Designing a nanobody against bacteriophage HK97-gp10

The target was the tail component HK97-gp10, or possibly one domain of it: MTDCAKVFETALAAGNAALEAAKPTPMTVVGGGERYFVSEGACGFAWVAFKGNTKFGRWAKKVGVARAAYPTGMQYWVSQGGQSVDRKEAFARAFAAVLNSNGIEAYANYRMD

The starting binder was a nanobody of 120 residues: QVQLQESGGGLVQAGGSLRLSCAASGSIFSINKMGWYRQAPGKQRELVAAIYSGGYTYYANSVKGRFTISRDNAANTVYLQMNSLKPEDTAVYYCNVLDYSSRGTFYEYWGQGTQVTVSS

Computed backbone of the complex, before any changes:
């Protein structure tokens, strides 16, 4: 296993642990005089943006674990965590932390659906 | 629009094998990832195996050496060969496809899921 692959799999492991440990903020949605409880919180998306001009960034692009973003950088899309933006953000933050600790500038991103 | 058709699940005794298939059809740009996730009752959906556009494969530690992911690029189909099955492999297995447009947009698709039950 290459050093880049080890970093990637370490980041995945950290992301999965954070996702599992996450405690989403439940929400109540009121509509038409009724209340709806959503225990996993808001729906959304998350991804990790990171520098593409690194050994890891070029590896990630070559093997396809991430894709080039417009206008620059790389994106790893978080498929984990079901529809819960809170769980997806927890994954993305832990994943990005592993990249940063390995000298790869990275940022966790999320967007509510 | 992309449609995913999963098949191959079922009931099997511990030590047995199953082969899952997932065919993607429709308006496909450039598939970034095809993979399999699973969800057992009361647990979060976990990544089991993935194959990426550049050929990199990932396996969860719990399935390494027992499961093999492969794809047929011409058919846009991903397979999961599951050998030496254990009761803890019991879950609904979901096909996942991540399609990527040249404009930088990801389109993510999930199958409806197929039940795999491993009896002791």
């Amino acid at each position: 296993m290459t050093d880049c692959a080890k970093v990637f799999e370490t980041a995945l492991a950290a992301g999965n642990a954070a996702l599992e440990a996450a405690k989403p903020t439940p929400m109540t949605v009121v509509g038409g005089g009724e209340r709806y409880f959503v225990s996993e919180g808001a729906c959304g998306f998350a991804w990790v943006a990171f520098k593409g001009n690194t050994k890891f960034g070029r590896w990630a692009k070559k093997v396809g674990v991430a894709r080039a973003a417009y206008p620059t950088g790389m994106q790893y899309w978080v498929s984990q965590g079901g529809q819960s933006v809170d769980r997806k953000e927890a994954f993305a933050r832990a994943f990005a932390a592993v990249l940063n600790s390995n000298g790869i500038e990275a940022y966790a991103n999320y967007r509510m659906d | 629009q992309v449609q995913l058709q999963e098949s191959g699940g079922g009931l099997v005794q511990a030590g047995g094998s199953l082969r899952l298939s997932c065919a993607a059809s429709g308006s496909i740009f450039s598939i970034n990832k095809m993979g399999w996730y699973r969800q057992a009752p009361g647990k979060q959906r976990e990544l089991v195996a993935a194959i990426y556009s550049g050929g990199y494969t990932y396996y969860a530690n719990s399935v390494k050496g027992r499961f093999t992911i492969s794809r047929d690029n011409a058919a846009n189909t991903v397979y999961l060969q599951m050998n030496s099955l254990k009761p803890e492999d019991t879950a609904v297995y979901y096909c996942n496809v991540l399609d990527y447009s040249s404009r930088g947009t990801f389109y993510e698709y999930w199958g409806q899921g197929t039940q795999v039950t491993v009896s002791s």

The site on the target included a helical face bearing Phe8, Glu9, Leu12, Trp59 and Val63, a loop from Gly64 to Arg67, and a strand carrying Gln75 and Trp77 that led to Ser79. The binder met it with its three variable loops, CDR1 to CDR3, and part of its framework. Numbering runs sequentially along each chain, without an antibody scheme. All structures and binding effects here were predicted by computation, not measured in a laboratory.

The starting design served as the first lead, and the first mutant changed its Gly54 to Glu. This CDR2 glycine made a backbone-to-backbone hydrogen bond with target Val63. With glutamate there, affinity was predicted to fall sharply. The mutant could not be placed reliably on the target, perhaps because the close approach of the two backbones left little room for a side chain.

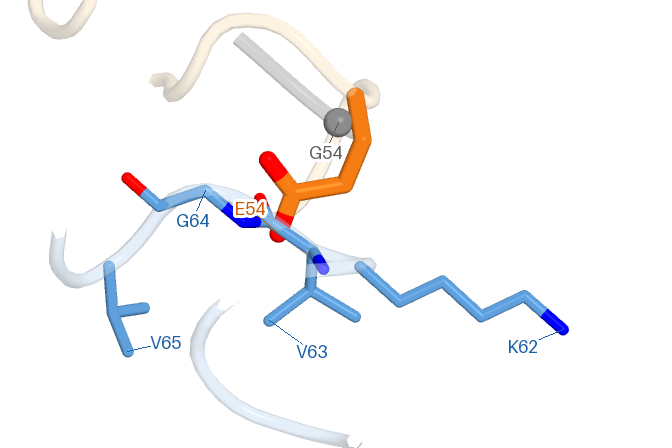
Gly54 to Glu, overlaid on the earlier pose near target Lys62 to Val65, with the old residue gray, the new one orange and the target blue. Only one of the repeated predictions is pictured each time, with dashes for its possible hydrogen bonds; the text goes by what most predictions agree on, which may be fewer bonds.

The next mutant combined Ile31 to Leu, Tyr56 to Trp and Tyr58 to Val. Ile31 in CDR1 only grazed target Arg67. In CDR2, Tyr56 lay against target Phe8, Trp59, Val63 and Val65 and hydrogen-bonded to Glu9, while Tyr58 rested on Glu9 and Leu12. The predicted direction of binding was steeply downward. No dependable complex emerged, and although the tyrosines were the likelier losses, the changes could not be judged separately.

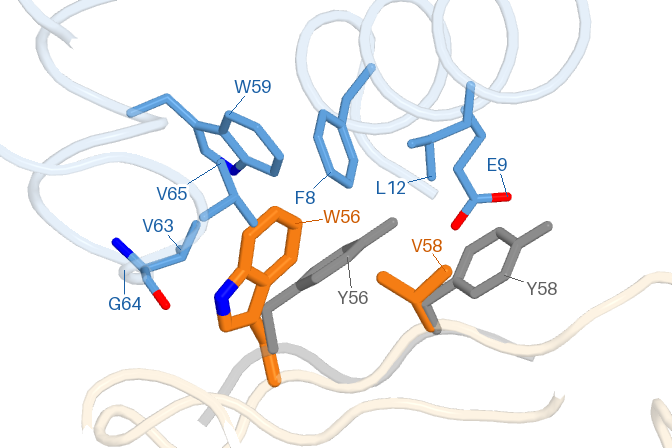
Tyr56 to Trp and Tyr58 to Val, overlaid on the earlier pose near target Phe8, Glu9, Leu12 and Trp59.

Gly54 to Val came with two CDR3 changes, Leu98 to Trp and Gly104 to His. Gly54 bonded to the target's Val63 backbone, Leu98 leaned on its Trp77, and Gly104 brushed its Gln75. We would expect this mutant to bind much more weakly than the current lead. Its placement was uncertain. Every change added bulk, so crowding was plausible, though its source was unclear.

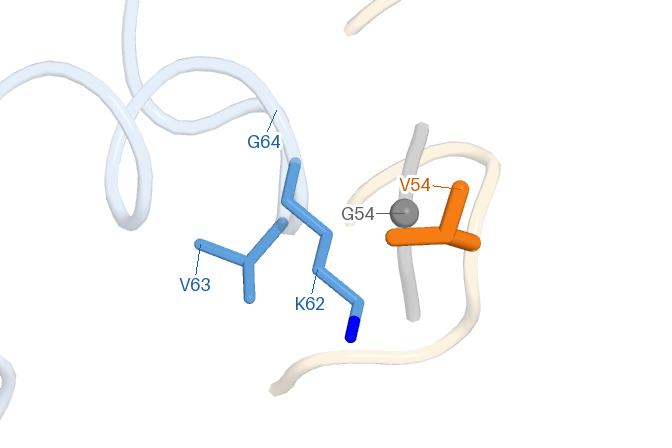
Gly54 to Val, overlaid on the earlier pose beside target Lys62, Val63 and Gly64.

Phe106 to Ala removed a CDR3 ring that touched target Arg67, Gln75 and Trp77. With alanine there, affinity was predicted to hold about steady, and the lead stayed as it was. Ala106 still reached Trp77, and binder Tyr100 gained a hydrogen bond to Gln75. The ring seemed dispensable, possibly because that bond offset the lost packing.

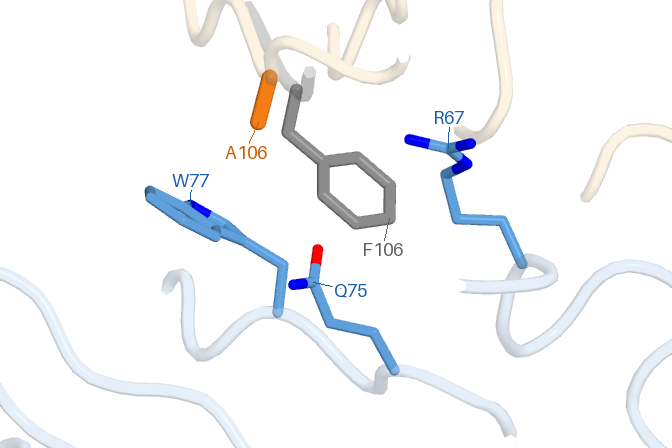
Phe106 to Ala, with target Arg67, Gln75 and Trp77.

Another mutant joined Tyr56 to Ile, Tyr58 to Asn and Phe106 to Arg. The tyrosines covered the target's helical face, and Phe106 touched its Arg67, Gln75 and Trp77. Computed binding went far down, and no trustworthy arrangement was found. Lost aromatic packing or a new positive charge near target Arg67 could each have contributed.

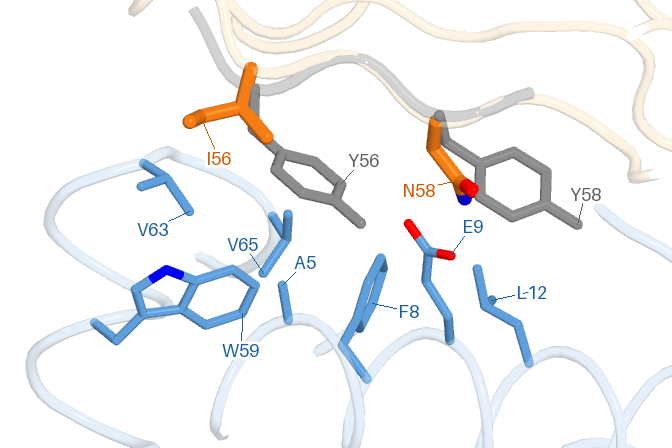
Tyr56 to Ile and Tyr58 to Asn, overlaid on the earlier pose near target Phe8, Glu9, Leu12 and Trp59.

Lys33 to Asn replaced a CDR1 residue that hydrogen-bonded to target Ser79. This mutant was expected to bind more strongly, and it became the current lead. Asn33 made no lasting target contact. Binder Asn32 gained a hydrogen bond to target Arg67, while binder Glu108 lost one to Trp77. These exchanges did not clearly explain the gain, though removing a positive charge from the loop facing Arg67 may have helped.

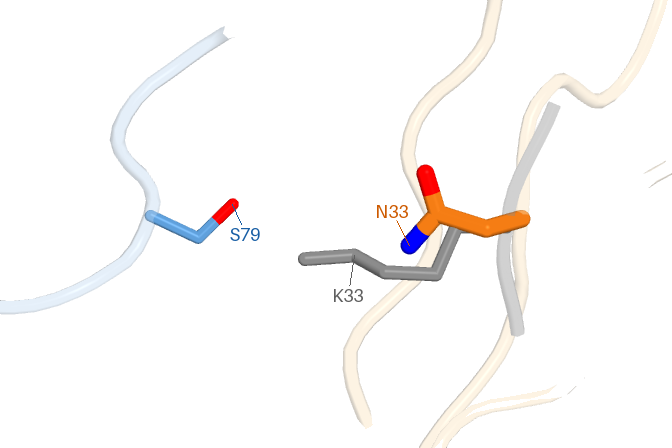
Lys33 to Asn, with target Ser79.

On that background came Asn32 to Asp, Ser53 to Arg and Tyr56 to Phe. Asn32 touched and hydrogen-bonded to target Arg67, Ser53 lightly met Val63, Gly64 and Arg67, and Tyr56 joined hydrophobic packing with its bond to Glu9. Carrying all three, the binder was predicted to lose affinity. Asp32 formed a salt bridge with Arg67, but Arg53 brought a like charge close to it. Phe56 kept the packing and added target Ala5, yet lacked the hydroxyl for Glu9, and binder Gln44 lost contact with target Glu20. Repulsion and the missing bond may together have outweighed the salt bridge.

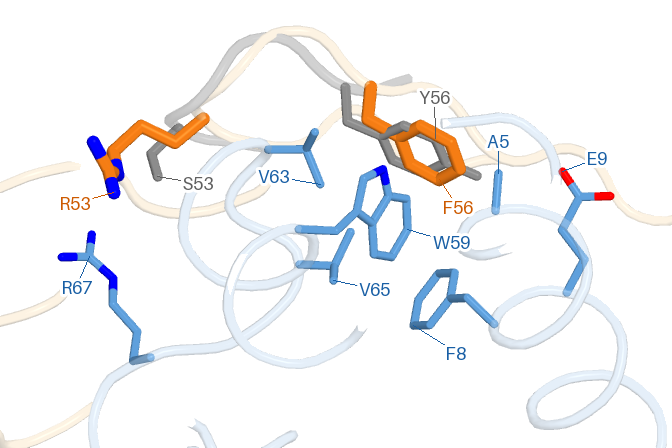
Tyr56 to Phe and Ser53 to Arg, with target Phe8, Glu9, Trp59, Val63 and Arg67.

Tyr56 to Ile was then tested alone, replacing the ring that lay among target Phe8, Trp59, Val63 and Val65 and bonded to Glu9. The prediction for binding pointed sharply downward, with no reliable fit to the target. Hydrophobicity alone was evidently insufficient, probably because a short, branched side chain could neither cover this patch nor reach Glu9 with a polar tip.

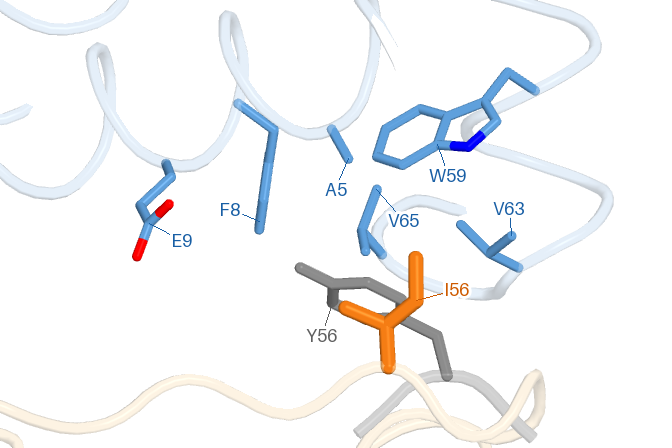
Tyr56 to Ile, with target Ala5, Phe8, Glu9, Trp59, Val63 and Val65.

Tyr58 to Gly removed the side chain resting on target Glu9 and Leu12. For this mutant we would expect much weaker binding than the current lead's. Gly58 held no stable contact, and the salt bridge between binder Lys64 and target Glu9 disappeared too. The ring probably both covered the helix and steadied the neighboring charge pair.

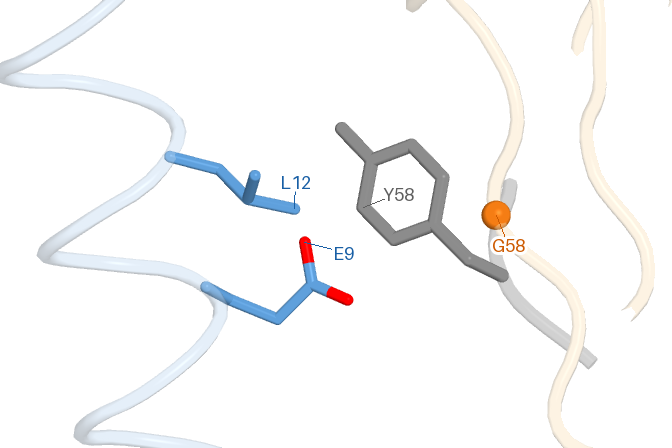
Tyr58 to Gly, with target Glu9 and Leu12.

Gly54 to Asn put a small, neutral side chain at the backbone bond to target Val63. With it, predicted affinity dropped steeply, and the binding geometry was left unresolved. As glutamate had fared similarly, charge was unlikely to be the whole problem. The position seemed to need glycine's small size or its freedom of backbone angles.

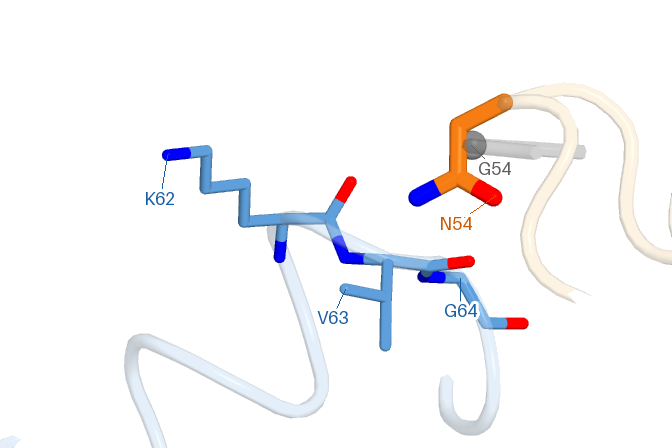
Gly54 to Asn, overlaid on the earlier pose beside target Lys62, Val63 and Gly64.

Gly55 to Ile altered the adjacent CDR2 residue, which only skimmed target Val63. The computed trend in binding was strongly downward, and no credible complex was obtained. So light a contact suggested an indirect role, with the glycine perhaps shaping the turn that positioned Gly54 and Tyr56.

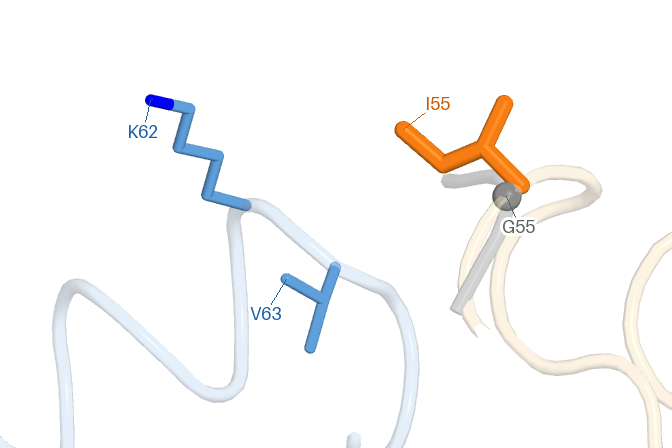
Gly55 to Ile, overlaid on the earlier pose beside target Lys62 and Val63.

Tyr58 to Arg exchanged the ring on target Glu9 and Leu12 for a long, positive side chain. Binding was expected to be weaker than the current lead's. Arg58 kept both contacts and formed a salt bridge with Glu9, but in the framework Tyr37 lost target Gln80, and Gln44 lost Leu19 and Arg87. Arginine's length may explain why it cost less than glycine, while the distant losses suggested that the binder sat less well without the ring.

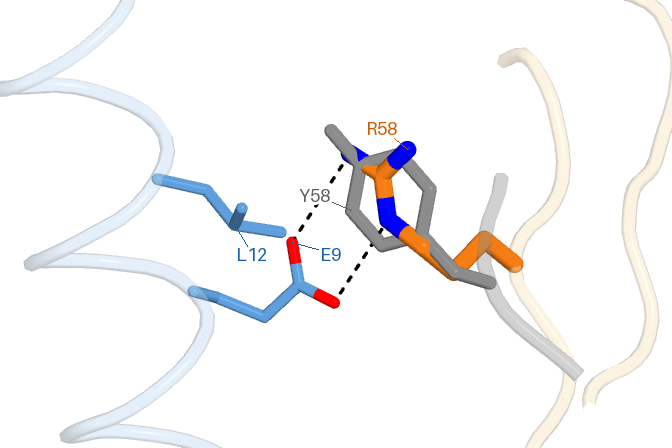
Tyr58 to Arg, with target Glu9 and Leu12.

Tyr56 to Ile and Tyr58 to Asn were next combined with Tyr100 to Leu. The first two tyrosines lay on the target's helical face, while Tyr100 in CDR3 rested on its Arg67 and hydrogen-bonded to the Ala68 backbone. With these changes, affinity was predicted to fall a long way, and the binder's position was uncertain. Ile56 alone had done as much, so little could be learned about Leu100.

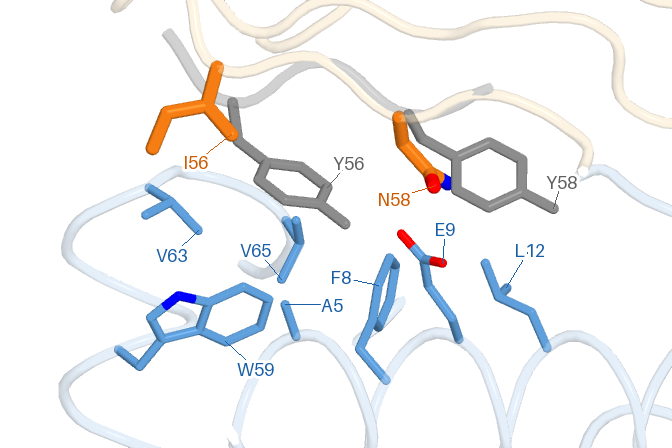
Tyr56 to Ile and Tyr58 to Asn, overlaid on the earlier pose near target Phe8, Glu9, Leu12 and Val63.

Glu108 to Ala trimmed a CDR3 residue that touched target Ser79 and hydrogen-bonded to it. Modelled binding went sharply down, and no convincing placement remained. A carboxylate accepts hydrogen bonds and a methyl group cannot, so the change probably removed an important polar anchor.

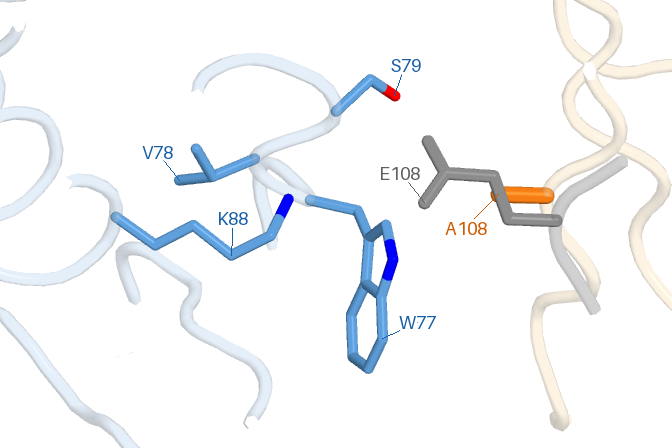
Glu108 to Ala, overlaid on the earlier pose near target Trp77, Val78, Ser79 and Lys88.

Tyr52 to Phe removed the hydroxyl from a CDR2 ring lying on target Gly64 and Val65. We would expect weaker binding from this mutant than from the current lead. Phe52 kept the same contacts, although binder Phe106 lost touch with target Gln75. The contacts gave no clear reason for the hydroxyl's value.

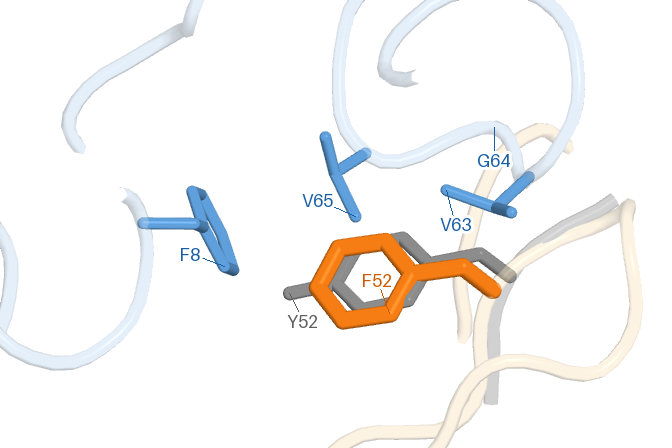
Tyr52 to Phe, with target Phe8, Val63, Gly64 and Val65.

A further mutant carried Tyr58 to Asn, Tyr100 to Phe and Glu108 to Asp. The old residues respectively covered target Glu9 and Leu12, engaged Arg67 and the Ala68 backbone, and bonded to Ser79. With this set, predicted affinity fell greatly, and the complex could not be modelled with confidence. Each change shortened a contacting side chain, so several parts of the interface may have loosened together.

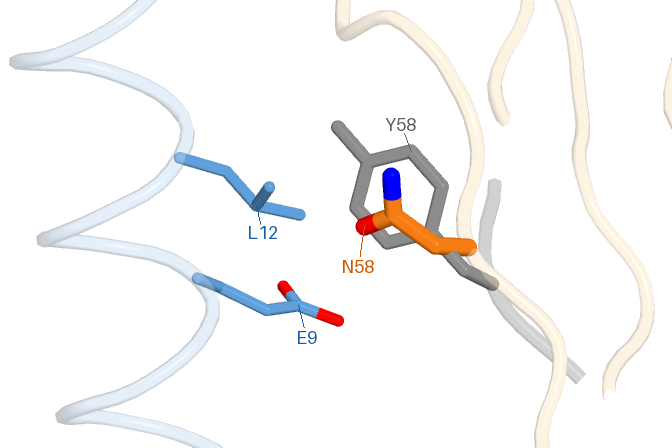
Tyr58 to Asn, overlaid on the earlier pose beside target Glu9 and Leu12.

Ser30 to Leu, Ile31 to Thr and Phe106 to Leu all involved neighbors of target Arg67. Ser30 hydrogen-bonded to it, as did the Ile31 backbone, and Phe106 touched it along with Gln75 and Trp77. The predicted direction of binding was upward, and this mutant became the current lead. Leu30 and Thr31 made no persistent contacts, while Leu106 kept Arg67 and Trp77. Binder Asn33 gained a hydrogen bond to the target's Gly64 backbone, and Tyr56 reached its Ala5, but Asn32 let go of Arg67 and Glu108 lost its packing against Ser79. The loops may have settled more favorably, though no single change could be credited.

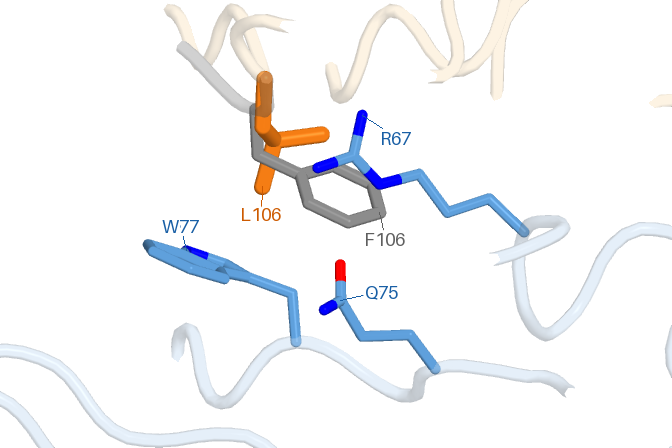
Phe106 to Leu, with target Arg67, Gln75 and Trp77.

Tyr58 to Asn, Tyr100 to Phe and Glu108 to Asp were tried again on this lead. Here Tyr58 lay on target Glu9 and Leu12, Tyr100 on Ala66 and Arg67, and Glu108 bonded to Ser79. Binding was expected to be far weaker than the current lead's. The binder shifted, with Asn58 touching Leu12 and hydrogen-bonding to Gln80, Phe100 moving to Trp77, and Asp108 finding no steady partner. Binder Gln44 traded target Leu19 and Glu20 for Glu40, among other rearrangements. The new contacts apparently could not replace the original anchors.

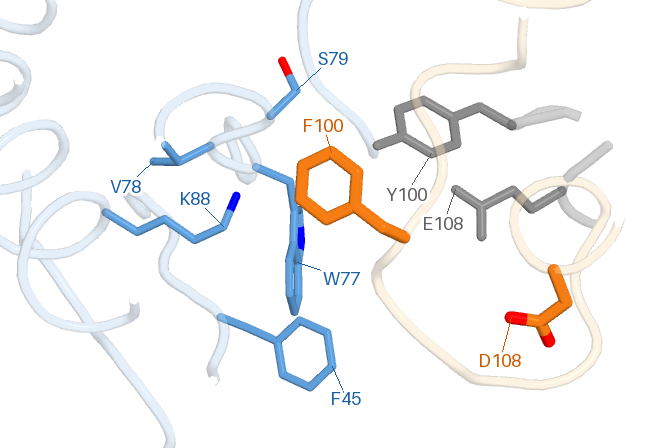
Tyr100 to Phe and Glu108 to Asp, with the old binder overlaid on the new pose, near target Phe45, Trp77, Ser79 and Lys88.

The best design overall carried Ser30 to Leu, Ile31 to Thr, Lys33 to Asn and Phe106 to Leu. It was predicted to bind far better than the start, with a confidently modelled interface: QVQLQESGGGLVQAGGSLRLSCAASGSIFLTNNMGWYRQAPGKQRELVAAIYSGGYTYYANSVKGRFTISRDNAANTVYLQMNSLKPEDTAVYYCNVLDYSSRGTLYEYWGQGTQVTVSS

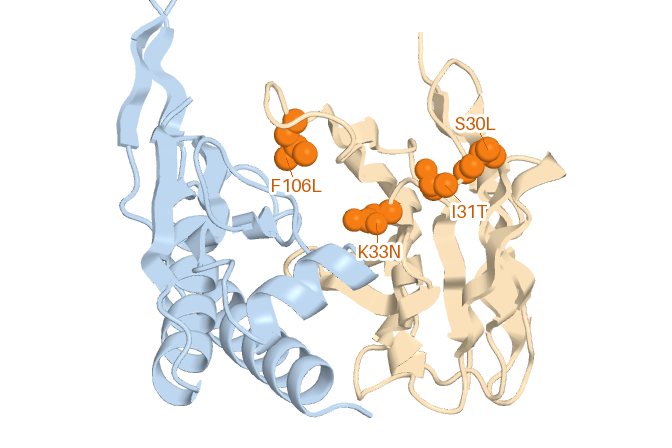
The final complex, with the target pale blue, the binder pale orange and the side chains that differ from the start as orange spheres.

Taken together, the predictions favored keeping CDR2 intact against the target's helices and adjoining loop. They preferred glycine at binder positions 54 and 55, beside target Val63, and tyrosine at 52, 56 and 58. Tyr56 suited a hydrophobic patch edged by Glu9, and Tyr58 covered Glu9 and Leu12 near the salt bridge from binder Lys64. Across the site, binder Glu108 appeared to need its polar reach to target Ser79. Binder Leu98 and Tyr100 and the framework's Tyr37, Gln44 and Trp110 also contributed contacts, but were never tested alone.

The room for change lay in CDR1 and at position 106. The predictions favored asparagine over lysine at 33, and Leu30, Thr31 and Leu106 as a set. In the final model, target Arg67 was held by CDR3, through Tyr100, Leu106 and the backbones of Ser102 and Gly104. The predictions argued against adding side chains to the CDR2 glycines, replacing the CDR2 tyrosines even to gain a salt bridge, or trimming Glu108, and more tentatively against placing positive charge beside target Arg67.